# Side-chain changes in a minibinder against a phage-related protein

The target is a phage-related protein, or possibly one domain of it. Its site combines an acidic N-terminal tail, which leads into a hydrophobic stretch, with neighbouring helices bearing both charged and nonpolar groups.

Target sequence: MDDDEDIIEIPLRPLVWMGDSLKNIRSFPEDVRASLGYSLQLVQAGETPMDAKLFKGVGSSVYEIVKRYDTDTYRAVYAVKIGEKIYVLHVFQKKSKQGIKTPQADVDLIKQRYKDAVAREKQQ

Starting 86-residue minibinder: MELSREFYVELLRAAQREYKRVIKREKIDYKGASKKERERVRKEAREAIAELLVEIAIKKKGLSEKKAEKFAERFSRKYFIFEIED

Backbone model:
Amino acid sequence: MDDDEDIIEIPLRPLVWMGDSLKNIRSFPEDVRASLGYSLQLVQAGETPMDAKLFKGVGSSVYEIVKRYDTDTYRAVYAVKIGEKIYVLHVFQKKSKQGIKTPQADVDLIKQRYKDAVAREKQQ
Amino acid sequence: MELSREFYVELLRAAQREYKRVIKREKIDYKGASKKERERVRKEAREAIAELLVEIAIKKKGLSEKKAEKFAERFSRKYFIFEIED
Repeated sequence: MDDDEDIIEIPLRPLVWMGDSLKNIRSFPEDVRASLGYSLQLVQAGETPMDAKLFKGVGSSVYEIVKRYDTDTYRAVYAVKIGEKIYVLHVFQKKSKQGIKTPQADVDLIKQRYKDAVAREKQQ
Repeated sequence: MELSREFYVELLRAAQREYKRVIKREKIDYKGASKKERERVRKEAREAIAELLVEIAIKKKGLSEKKAEKFAERFSRKYFIFEIED
């Protein structure tokens, strides 16, 4: 009986979902949720997913996972060096007609949540 | 027994490959499939992943079949029952 509990410890860094990021990912198509979830589990295990790229202009070690589905992309922006936790700063859909660039409103939100994550980590 | 991070990543990658294999095998256009058909295929993928993880746990960690089955069930839950469901 007690042997079963010894198998189970998995060394994953916790996720902290900033703002409405968790709500947003839950609204995505199931395939997108599963694919983003897999990528985030790799991040929790200390890997950088193949579909993640550096997200510049916000802070140190901020990355963006990009998943294509239909004609749109679904994106999760996260920070890995604020502390030992993974801060998921923003999760959003980007429609194909918006071009390649991340909309400024999303960039501004990501910047604010990066600052919030830094402040939260310092209070711990 | 604690899992190393490297072994956990190995399991995640194996699970993802198996998921993609099942989706391709079922020849489903997942975007166009009905909700019921997507649920069936997801269930089959979860089962296939669990079976693969049992084999890996026995072969790589020497777990008994019973312990491997419990491990695989628990891993499968974390892989598919992530914070982002419900």

All structures and binding outcomes here are computed predictions, with no experimental measurement behind them. Each round modifies the running best and is compared with it. Residues belong to the binder unless marked as the target's.

## Round 1: Y8F, Q16K and K31P

In helix 1, Y8 rests against target I10, L12 and A45, and Q16 against target Y38; loop residue K31 pairs with target D70. The variant comes out ahead in the prediction, and all three changes carry forward. F8 keeps target I10 and A45, K16 keeps target Y38, and P31 has no stable partner. Y19 gains a hydrogen bond to target E30. The lost salt bridge appears dispensable, though no single change can be credited.

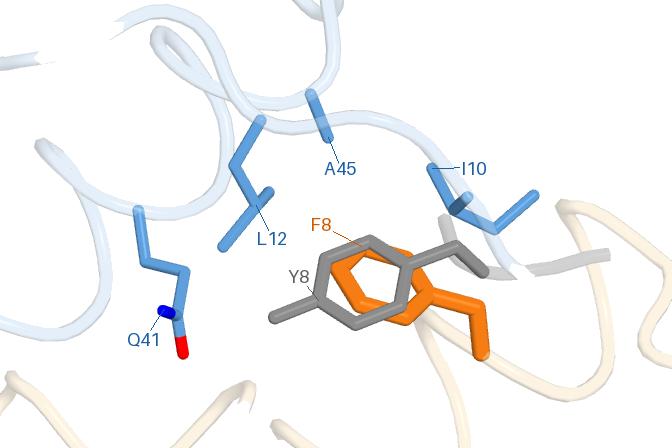
Y8F beside target I10, L12, Q41 and A45, with the old side chain gray, the new one orange and target residues blue. Throughout, dashed lines are the polar contacts of just the one model drawn; the discussion ignores those that don't recur across predictions.

## Round 2: R5K, K20R and R42E

In helix 1, R5 contacts target I10, A45 and E47, and K20 contacts target D31 and S35. R42, in helix 2, forms a salt bridge with target E30. This design is a far poorer predicted binder. It cannot be placed reliably on the target, plausibly because E42 turns an attraction between charges into repulsion.

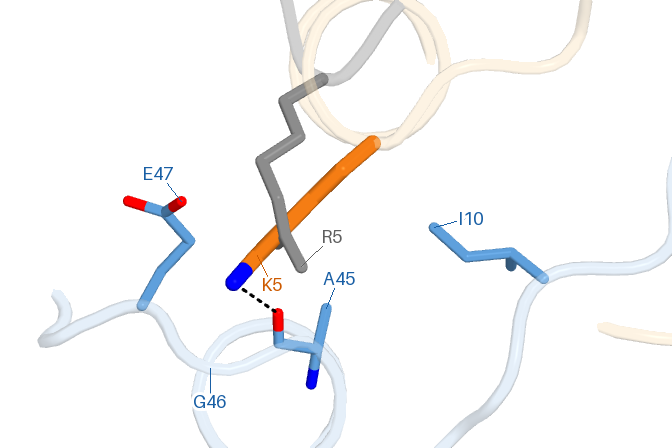
R5K with target I10, A45, G46 and E47.

## Round 3: Y79D and I84Q

In the C-terminal loop, Y79 hydrogen-bonds to the backbone of target I10 and lies against target I10, L12 and Q41, while I84 nestles against target W17 and I25. By the model, the variant is much less likely to bind. The binder shifts, D79 makes no lasting contact, and Q84 hydrogen-bonds to target Q44 instead. Polar side chains probably suit these hydrophobic patches poorly.

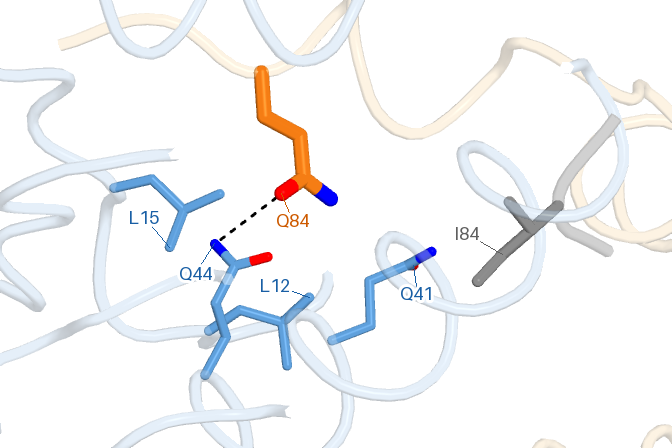
I84Q near target L12, L15, Q41 and Q44, with the old binder overlaid on the new pose.

## Round 4: R38K and E85P

R38, in helix 2, pairs with target E30 but also approaches the positive target R33. Loop residue E85 makes a backbone hydrogen bond to target R26. The result is a better predicted binder and becomes the running best. K38 disengages, P85 preserves the backbone bond, and D29 and R42 gain packing against target Y69 and E30, respectively. Reduced repulsion or a loop stiffened by proline could be responsible.

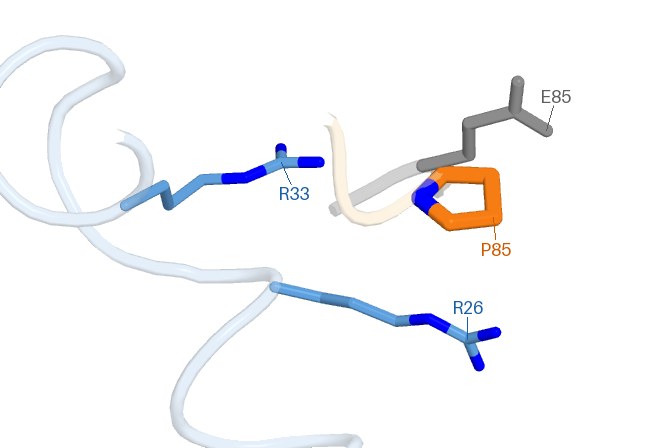
E85P with target R26 and R33.

## Round 5: R5K, D29N and R42W

R5 bonds to target A45 and E47, loop residue D29 to target Y69 and the backbone of target E30 and D31, and R42 to target E30. The combination falls far behind in the prediction. In a shifted pose, K5 meets target P11, N29 loses its hold, and W42 touches target E30 without a salt bridge. Removing two charges around target E30 may loosen that edge of the interface.

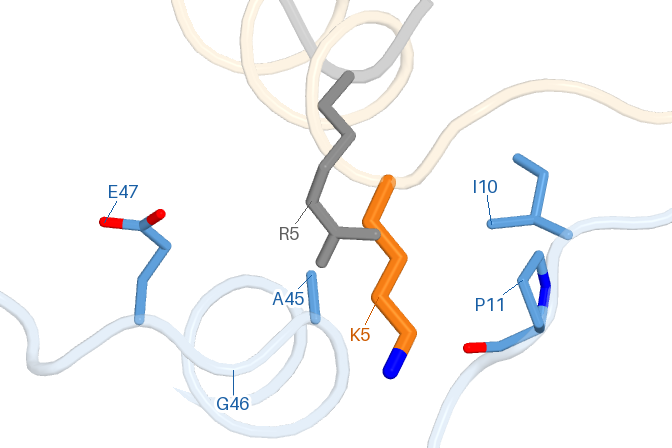
R5K with target I10, P11, A45 and E47.

## Round 6: R42E and I81V

R42 pairs with target E30, and loop residue I81 leans on target Q41. Binding becomes far less likely, by the model. No dependable arrangement emerges, as in round 2. Their shared charge reversal is the likeliest cause, although the shorter V81 may contribute.

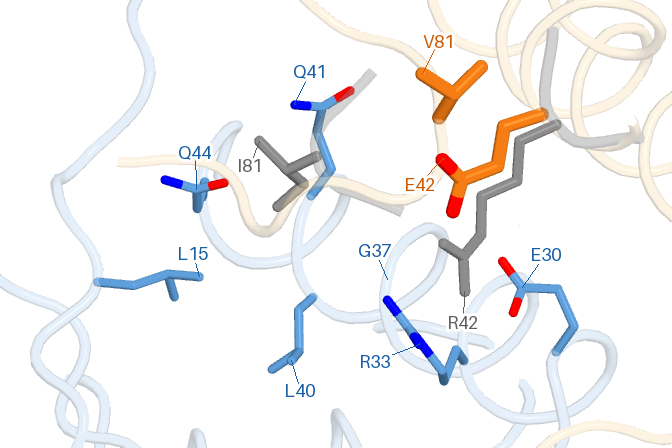
I81V and R42E near target E30, R33 and Q41, with the variant overlaid on the earlier pose.

## Round 7: I28H and F80Y

Both positions lie in loops: I28 sits against target E30, and F80 grazes target Q41. The variant is a much poorer predicted binder. H28 loses contact, Y80 makes a backbone hydrogen bond to target Q41, and the binder moves, separating R5 from target I10 and E47. Isoleucine may help seat its loop, but the two effects cannot be separated.

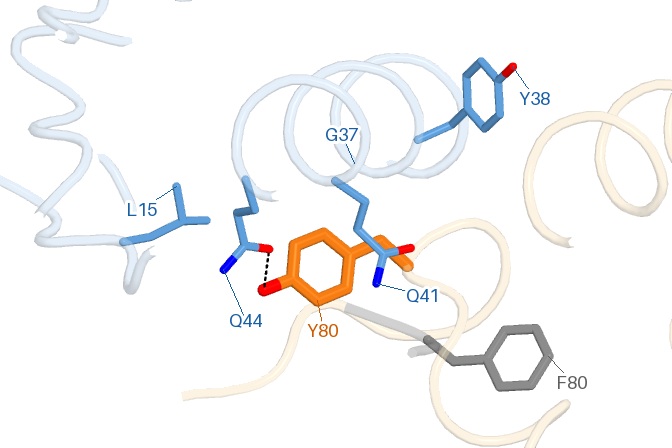
F80Y with target L15, G37, Y38, Q41 and Q44.

## Round 8: S4A and D29N

S4, in the N-terminal loop, brushes target I10, while D29 contacts target P29, E30, D31 and Y69. The pair comes out far behind in the prediction. A4 remains marginal. N29 keeps the bonds to the target backbone but loses target Y69, and L3 and R5 leave target I10. Aspartate's charged carboxylate may accept the tyrosine's hydrogen bond better than an amide does.

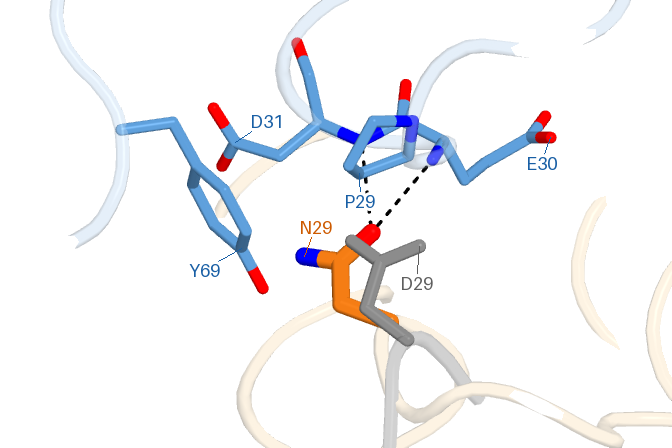
D29N with target P29, E30, D31 and Y69.

## Round 9: L3K, F8Y, K16R and F82M

Loop residue L3 joins F8 against target I10, K16 lies on target Y38, and loop residue F82 covers target A34 and G37. The model makes this design much less likely to bind. The pose changes and K3 and M82 disengage, whereas Y8 and R16 keep their partners. Lost hydrophobic packing in the two terminal loops is a reasonable explanation.

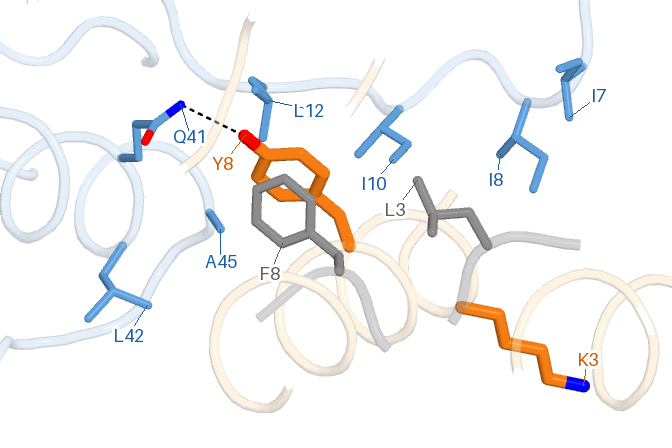
F8Y and L3K with target I8, I10, L12 and A45.

## Round 10: K20D, I28A, K70R and K78L

K20 bonds to target D31 and S35, and I28 touches target E30. In helix 3, K70 has no regular partner and K78 pairs with target E9. The predicted binder is far poorer. None of the new residues holds a contact, and the binder shifts. Removing two salt bridges and adding an acid probably works against this acidic surface.

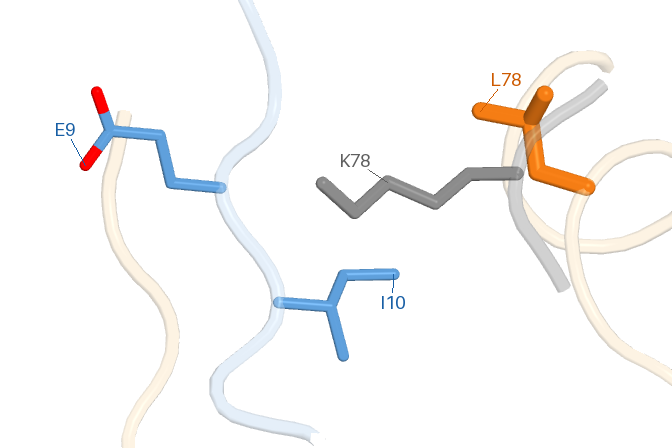
K78L with target E9 and I10.

## Round 11: K16V, R42T, R74Y and P85D

K16 meets target Y38, R42 pairs with target E30, R74 in helix 3 skims target I7, and the P85 backbone bonds to target R26. The design lands far behind in the prediction. Its placement is too uncertain for contacts to explain why, though losing the charge at position 42 fits earlier rounds.

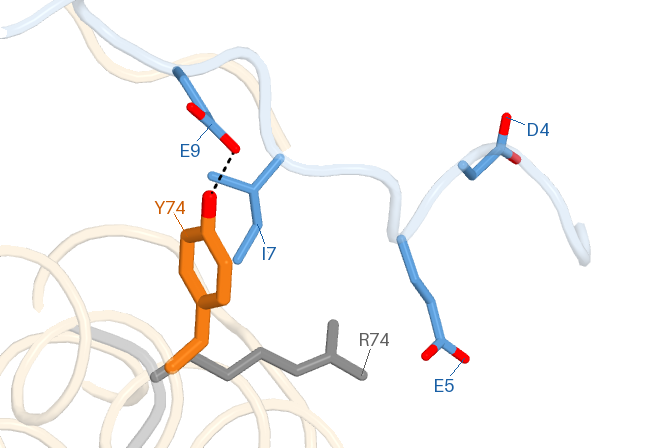
R74Y with target D4, E5, I7 and E9.

## Round 12: R13I and K67L

R13, in helix 1, rests on target Y38; K67, in helix 3, has no persistent contact. By the model, the variant is far less likely to bind. I13 still touches target Y38, L67 just reaches target D3, and Y19 loses packing against target E30. These small differences hardly explain the outcome, although losing two positive charges could weaken longer-range attraction.

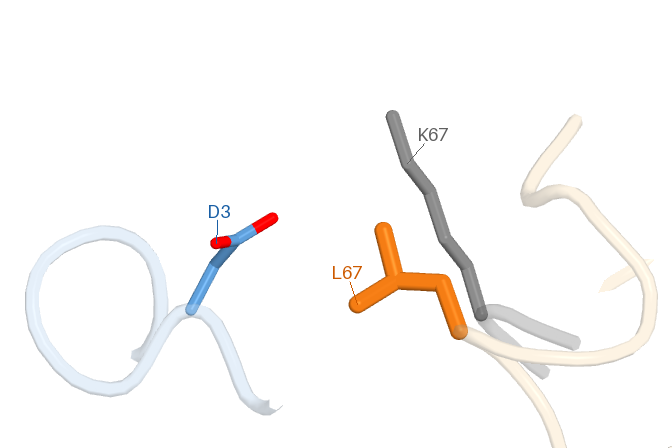
K67L with target D3.

## Round 13: K16Y and F80H

K16 lies along target Y38, and F80 lightly touches target Q41. This variant comes out behind in the prediction. Y16 keeps target Y38 and adds a hydrogen bond to target S35, while H80 stays peripheral. Losses elsewhere may outweigh the gains: R5, V9 and Y19 give up contacts with target I10, L42 and E30, respectively.

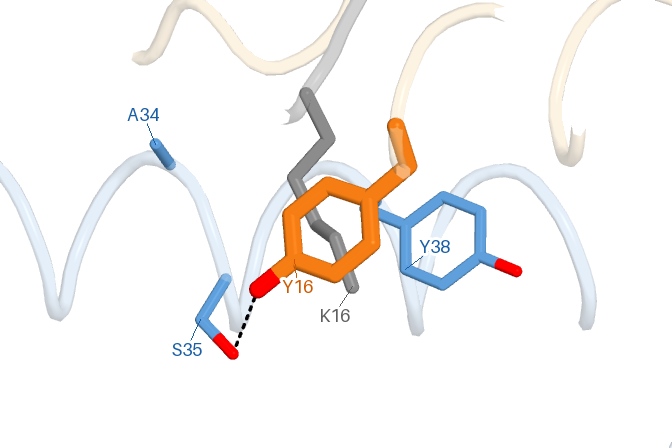
K16Y with target A34, S35 and Y38.

## Round 14: K67R, Y79E and D86E

K67 has no settled partner, Y79 contacts target I10, L12 and Q41, and terminal D86 pairs with target R33. The outcome is a far poorer predicted binder. In a shifted pose, R67 pairs with target D6 and E86 with target R26, but E79 detaches. As in round 3, an acid seems unable to replace the tyrosine ring, even with new salt bridges elsewhere.

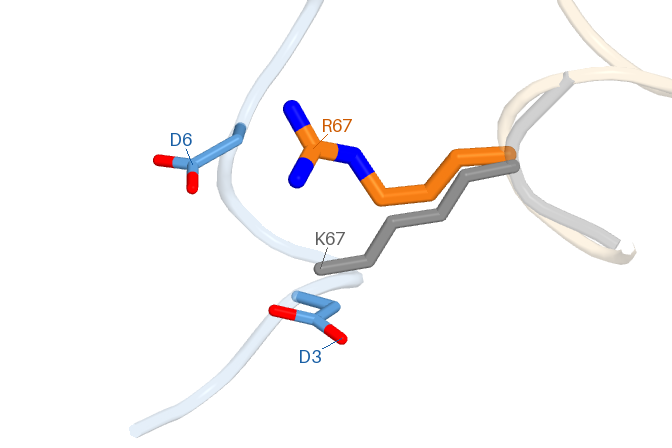
K67R near target D3 and D6, with the old binder overlaid on the new pose.

## Round 15: M1L, E2N, F75L and F80P

At the N-terminus, M1 grazes target D6, I7 and I8, and E2 lies against target I8. F75, in helix 3, lacks a stable contact, and F80 brushes target Q41. The variant is more likely to bind, by the model, and becomes the running best.

The binder repositions, with L1 forming backbone-to-backbone hydrogen bonds to target I7 and E9, and L3 to target E9. N2 only skims target E9, L75 meets target I8, and the P80 backbone bonds to target Q41. Strand-like pairing, new packing and proline's rigidity may all help. However, similar backbone bonds appear in rounds 7, 10 and 14, so they seem insufficient alone.

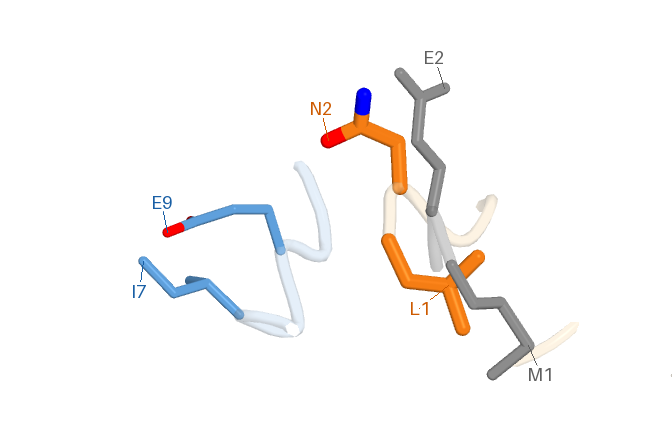
M1L and E2N near target I7 and E9, with the old binder overlaid on the new pose.

## Round 16: L11Y and D86Q

L11, in helix 1, makes no sustained contact, while D86 touches target L22 and pairs with target R26. The design comes out far behind in the prediction. Y11 finds no partner, Q86 scarcely reaches target R26, and P85 loses its backbone bond to target W17. Neutralising the side chain probably loosens the C-terminus, though the bulkier Y11 could also disturb the fold.

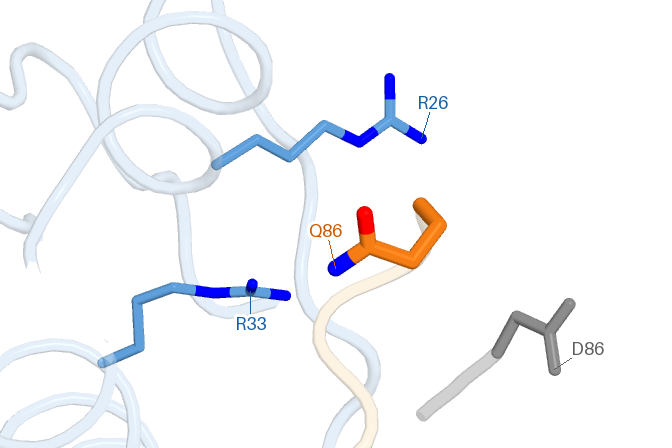
D86Q near target R26 and R33, with the old binder overlaid on the new pose.

## The retained changes: M1L, E2N, Y8F, Q16K, K31P, R38K, F75L, F80P and E85P

The overall best combines rounds 1, 4 and 15. It is a far better predicted binder than the start, and its interface is modelled with confidence.

Final sequence: LNLSREFFVELLRAAKREYKRVIKREKIDYPGASKKEKERVRKEAREAIAELLVEIAIKKKGLSEKKAEKFAERLSRKYPIFEIPD

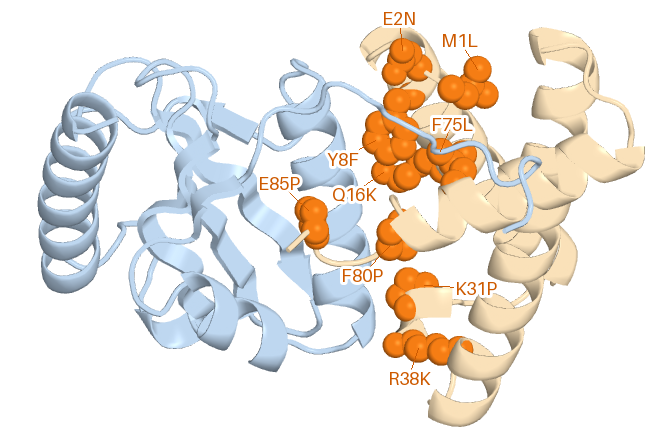
The final complex, with the target pale blue, the binder pale orange and side chains that differ from the start as orange spheres.

## What this target wants from a binder

Because changes always come in groups, preferences at single positions remain inferences. The predictions favor hydrophobic cover for target I8, I10 and L12, supplied by binder L3, F8, F71, L75 and Y79, alongside backbone pairing with the target's tail. Against the target's helices they favor nonpolar V9, L12, F82 and I84, with K16 on target Y38 and prolines at 80 and 85.

They also favor complementary charges: binder R13, R42 and K78 opposite target E47, E30 and E9, respectively, and D86 opposite target R26. Aspartate appears preferable to asparagine at 29, although its contacts do not persist in the final pose. The predictions argue against acids at 42 or 79, polar replacements at 3 or 84, and stripping positive charge from the binder near the target's acidic patches.